An aspartate on an acidic helix stood out in this site, contacted by both CDR2 and CDR3 of the starting nanobody. It belonged to the target, a type II toxin-antitoxin system HicB family antitoxin from Bdellovibrionota.

Target sequence: MKYKGFIGKVEYDESGKVFHGEVLGVADTITFQGQSVKELEKAFKDSVDDYLEFCKQEGLEPQKSVSGETRLRMGEERHIKVALISEQEGKSMNEWLIEAIDQKIKQNAG

Starting nanobody, numbered sequentially: QVQLVESGGGSVQAGGSLRLSCAASGNTSSIKATGWFRQGPGKEREGVASIFFFTGVTYYTDSVKGRFTISQDNAKNTIYLQMNSLKPEDTAMYFCAGLTKFSGGLLSPGEFDYWGRGTQVTVSS

Co-folded model of the target and the binder:
């Protein structure tokens, strides 16, 4: 689930019969829980809003879950292969990787 | 280290009101949310209400909605539970709890980091 540039990961807690969530990629711990989709969504948004208000009051820049950039450890063999393939296709390595990412995302989209 | 001390408990007739207070001391800047829990005779500790420190957003268990109000006075490091229209089923030991993470929803006791010793509330019919 997504809100204001934050990503929440949800899992079912069978022992408590509740959905428990955690906001990804933020150094501070931001969690949320609920017994229904509505409660869970509200709890997620409320947790993010409280974090943002904390940052505002403390004069801190909020750390969001995603920046659009990430480091990829491809290994030497894959790195060489992608470099050769992208050059053969007349594309930068980044352009080639973005196309591969888009294809994989499309395969998992409903 | 945070210390939480509850006060304001006592005995009251059904339909009456009580106001619980929880005074926080020590490293209170680490607290991101506070809440009230209760434990009745032979029952497990359950969440009653919680409040976010920065936004003031509140959560209540269904059985107290419309009757109980949680609030905070950040200048005094104190939280309150105003309990109106009390019922015999509200009889319990009431605990104040503090949370050091940003966490939404009415949470279980295991999520909270600091606890008071409790104050007894008894509602007679």

That aspartate was D50. CDR2 lay against its helix, while CDR3 paired backbone to backbone with target T29, T31 and Q33, along a neighbouring loop and strand. All structures and binding changes here were computed, not observed. Each step modified the baseline, the best design so far.

Step 1 combined F53Y, V57T and F102Y. Binder F53 had grazed target D50, V57 had touched D46, and F102 had nestled among target D28, I30, D50, Y51 and F54. The modelled interaction got much weaker. No reliable pose emerged, though a hydroxyl may have suited F102's partly hydrophobic pocket poorly.

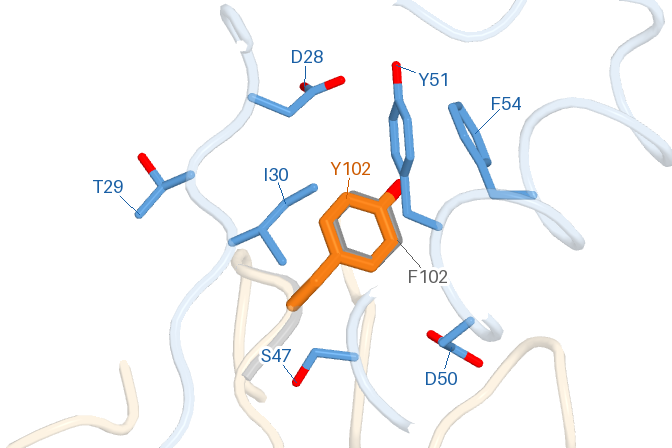
F102Y, old side chain gray and new orange, with target residues including I30, Y51 and F54 in blue. Here and below, any dashes link polar atoms that lie close in one sampled model; a bond that most other predictions lack is treated as absent in the text.

Step 2 made G104F and L106T. Binder G104 had hydrogen-bonded through its backbone to target T31, Q33 and S47, and L106 to Q33. The pair underperformed in silico. F104 kept the strand pairing and reached target F32 and the helix, and T106 bonded to Q33. Binder F52 lost its helix contacts, however, perhaps displaced by the new ring.

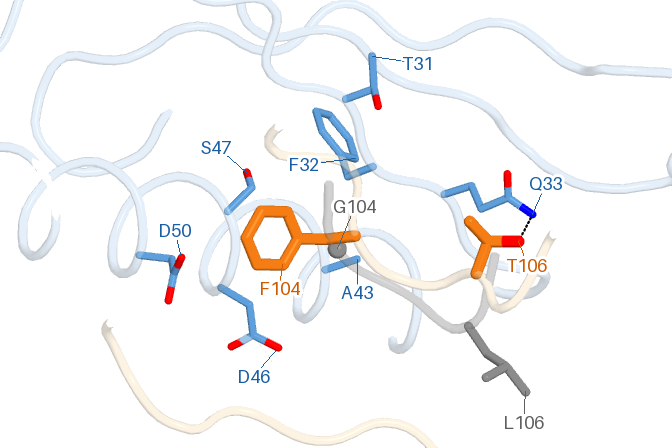
G104F and L106T near target F32, Q33, A43 and S47.

Step 3 brought T55S, Y59R and E111D. Binder T55 had hydrogen-bonded to target D50 and Y59 to D46, while E111 had skimmed H20. A predicted loss followed. Without a dependable pose, disturbed helix packing was only a possible explanation.

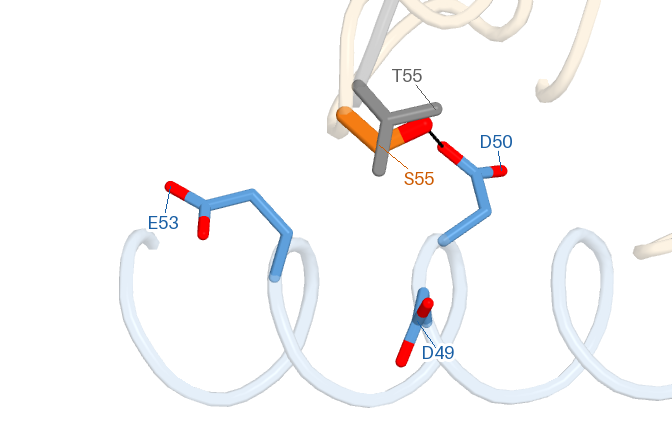
T55S beside target D49, D50 and E53.

Step 4 repeated F53Y and V57T, beside target D50 and D46, with F102V in the pocket. This was predicted to weaken binding. Y53 and T57 kept the old contacts, but V102 packed only against target I30 and S47 and lost the backbone bond to T29. Valine was probably too short to reach target Y51 and F54.

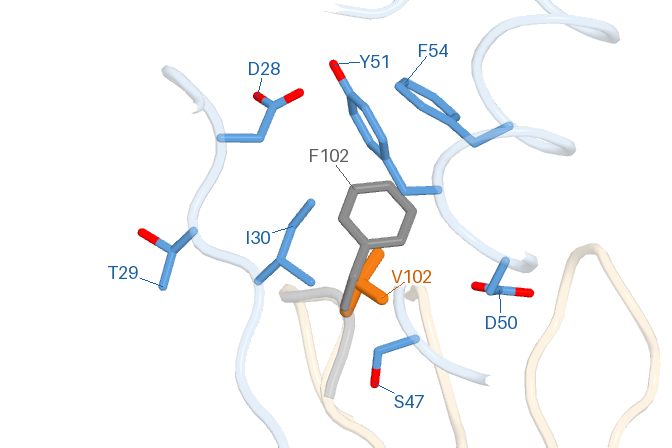
F102V with target I30, S47, Y51 and F54.

Step 5 introduced A33G, F54Y and L99A. Only binder F54 had made lasting contacts, with target D50, E53 and F54. The modelled interaction got stronger, and all three replacements entered the baseline. Y54 additionally reached target Q57, and binder E111 engaged T31 and Q33, although L107 left Q33. Tyrosine's polar tip may have helped, or the two smaller residues may have let the loops settle differently.

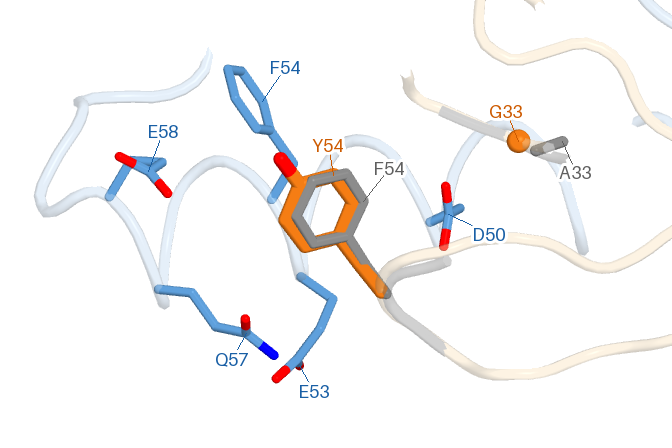
F54Y and A33G, with target D50, E53, F54 and Q57.

Step 6 applied F102A to the pocket residue and S103L to a serine hydrogen-bonded to target T31 and Q33. The predicted loss was large, and the pose uncertain. Removing both a pocket-filling ring and a bonding hydroxyl plausibly loosened CDR3.

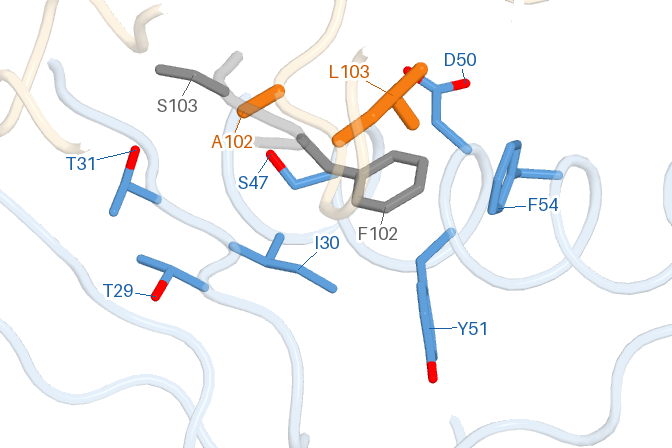
F102A and S103L near target I30, T31 and Y51.

Step 7 tried L106R and S108E. Binder L106 had paired with the backbone of target Q33, while S108 had no consistent partner. The variant underperformed in silico. Both new residues only brushed the target, and E111 stopped packing against Q33, although binder G105 gained a bond there. Long, charged side chains may have unsettled this end of the loop.

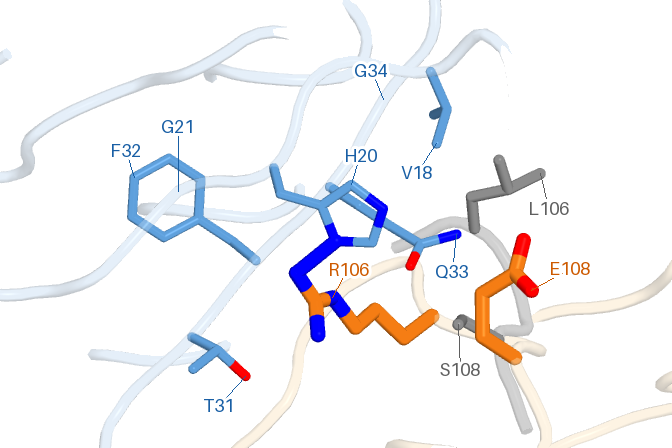
L106R and S108E near target H20 and Q33.

Step 8 combined Y54P, F102L and G104S, at binder positions that had held the helix, pocket and strand respectively. Binding was predicted to weaken sharply. No trustworthy pose resulted, but proline lacks a backbone NH and could have disrupted the bond to target D50.

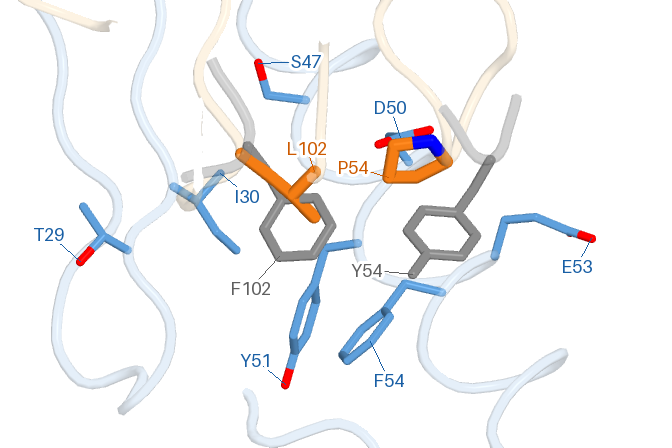
F102L and Y54P laid onto the earlier pose, near target I30, D50 and F54.

Step 9 made Y54F, G104S and L106R. Binder Y54 had reached target Q57, and the other two had paired with the strand. The result was a predicted loss. R106 formed a salt bridge with target E39, and S104 touched F32 and A43, but both lost their strand pairing, which the new contacts apparently could not replace. The Q57 contact and some packing against D46 also disappeared.

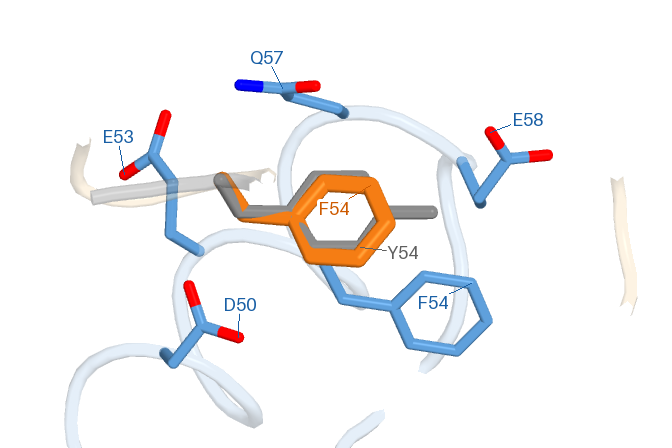
Y54F beside target D50, E53, F54 and Q57.

Step 10 paired Y59G with F102S, replacing rings that had contacted target D46 and the pocket. The modelled interaction became far weaker. The binder could not be placed reliably, probably because so much packing surface was gone.

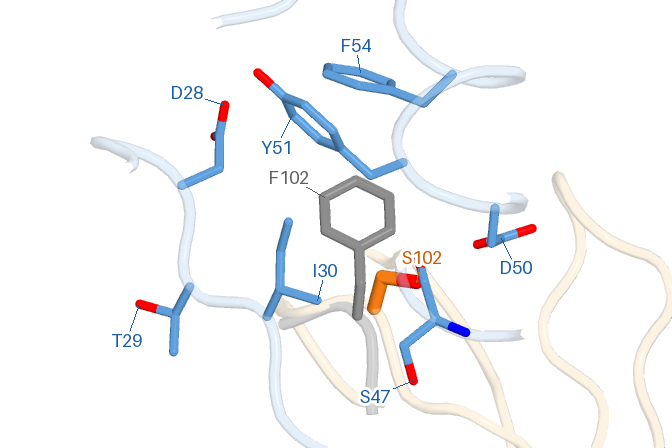
F102S overlaid on the earlier pose, with target I30, Y51 and F54.

Step 11 brought F52H, V57K and L106M. Binder F52 had rested on target D46, S47 and D50, V57 had touched D46, and L106 had paired with Q33. The design underperformed heavily in silico. K57 gained a salt bridge to D46, but H52 and G104 lost S47, and M106 had no lasting contact. Charge pairing at an exposed surface may have been worth little, though the contacts left the size of the loss unexplained.

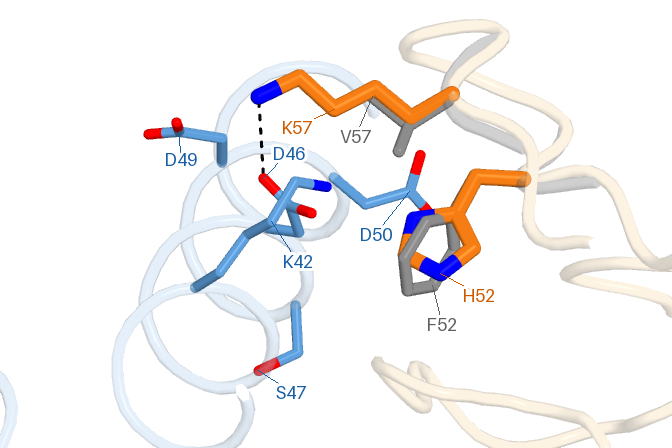
F52H and V57K beside target D46, S47 and D50.

Step 12 introduced F52M, F53A and K101L. Binder F52 had lain against the helix, F53 had grazed target D50, and K101 had touched T29. A large predicted loss followed. No credible pose was available to explain it, though losing adjacent rings might have reshaped CDR2.

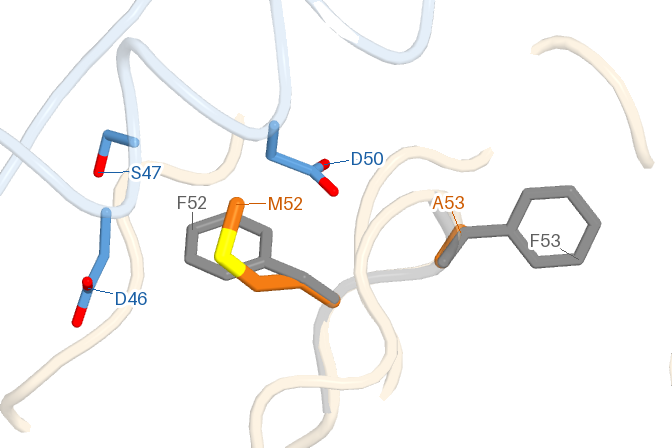
F52M and F53A placed on the earlier pose, near target D46, S47 and D50.

Step 13 tried F52K, K101Y and S103Q, whose predecessors had contacted the target's helix, T29, and T31 and Q33 respectively. These were predicted to weaken binding greatly. The pose was unresolved, but glutamine may have been too long to reproduce serine's hydrogen bonds.

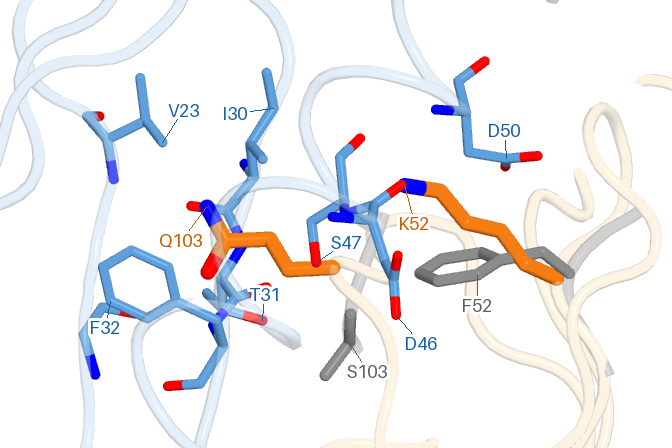
F52K and S103Q laid onto the earlier pose, near target T31, D46 and D50.

Step 14 combined Y54F on the helix, F102W in the pocket and G104H at the strand pairing. The modelled interaction got much weaker. W102 kept the pocket contacts and H104 the pairing, but packing was lost between binder F52 and target S47, Y59 and D46, and position 54 and Q57. Extra CDR3 bulk may have nudged CDR2 away.

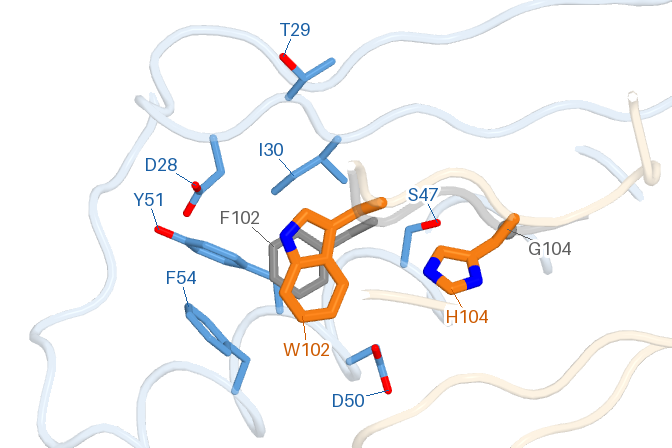
F102W and G104H near target I30, S47, Y51 and F54.

Step 15 made K101F, F102I and L106P, where the binder had touched target T29, the pocket and Q33. In silico, it underperformed by a wide margin. No firm pose emerged, but branched isoleucine and rigid proline could both have distorted CDR3.

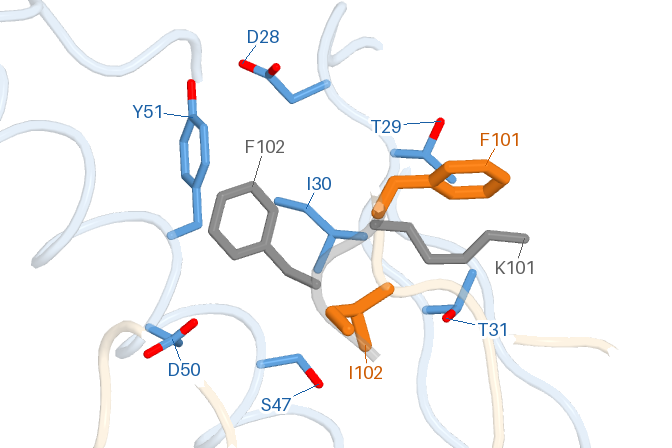
F102I and K101F overlaid on the earlier pose, with target T29, I30 and Y51.

Step 16 applied Y54R, F102L and L106I to residues that had contacted the target's helix, pocket and Q33. The predicted loss was large, with no convincing pose. Any attraction between arginine and the acidic helix seemingly failed to make up for two missing rings.

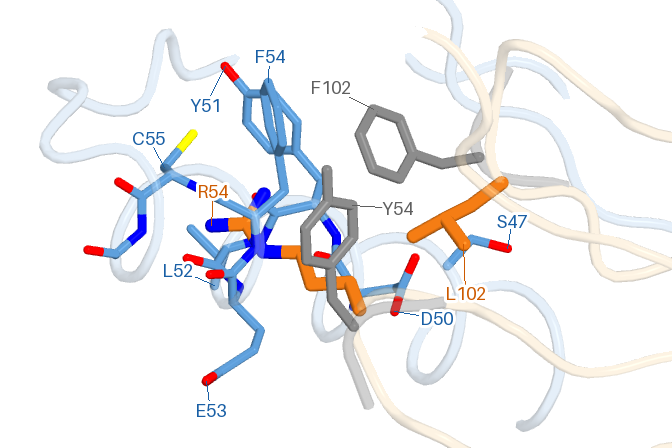
F102L and Y54R placed on the earlier pose, near target D50, Y51, E53 and F54.

Step 17 paired F52L with Y54H. Binder F52 had touched target D46, S47 and D50, and Y54 had touched target D50, E53, F54 and Q57. A predicted gain made this the baseline. L52 retained D46 and D50, while H54 added a hydrogen bond to D50. That bond may have outweighed the lost contacts with S47 and Q57, although neither replacement was tested alone.

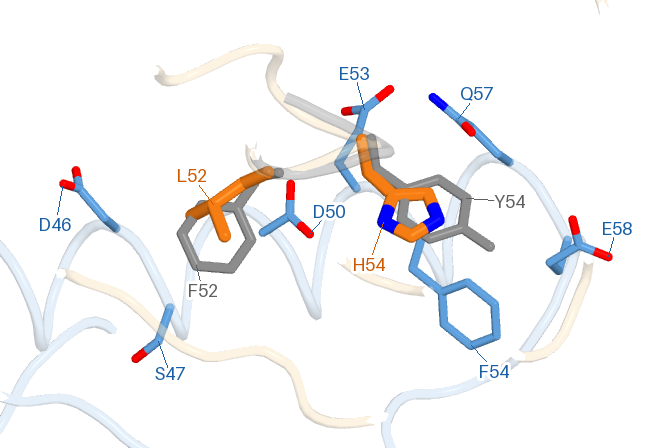
Y54H and F52L beside target D46, D50, E53 and F54.

This was the best design overall. Carrying A33G, F52L, F54H and L99A, it far outperformed the start in silico, and its interface was predicted with moderate confidence.

Final sequence: QVQLVESGGGSVQAGGSLRLSCAASGNTSSIKGTGWFRQGPGKEREGVASILFHTGVTYYTDSVKGRFTISQDNAKNTIYLQMNSLKPEDTAMYFCAGATKFSGGLLSPGEFDYWGRGTQVTVSS

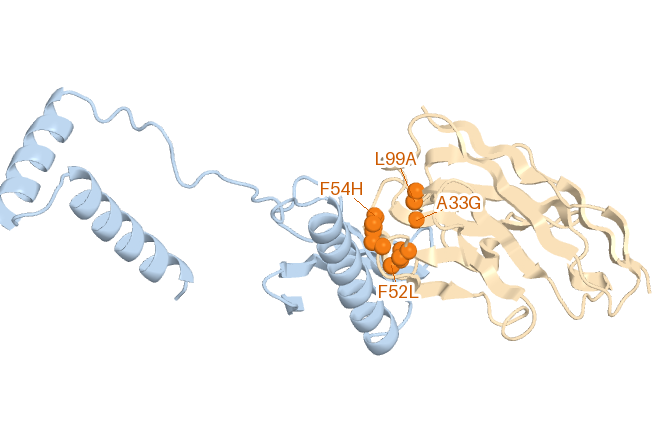
The final complex, target pale blue and binder pale orange, with side chains changed from the start as orange spheres.

Overall, the predictions favored a binder that held both the target's strand and its acidic helix. In CDR3, that meant phenylalanine at 102 against target I30, Y51 and F54, a small hydrogen-bonding serine at 103, and glycine at 104 pairing with target T31 and Q33. Every variant altering these positions or L106 fared worse, though always with other replacements present.

In CDR2, the predictions favored hydrogen-bonding side chains facing the carboxylates: binder H54 and T55 at target D50, and Y59 at D46, supported by hydrophobic leucine or phenylalanine at 52. They disfavored designs that shrank or enlarged the pocket residue, added bulk at 104, or gained salt bridges while giving up backbone pairing.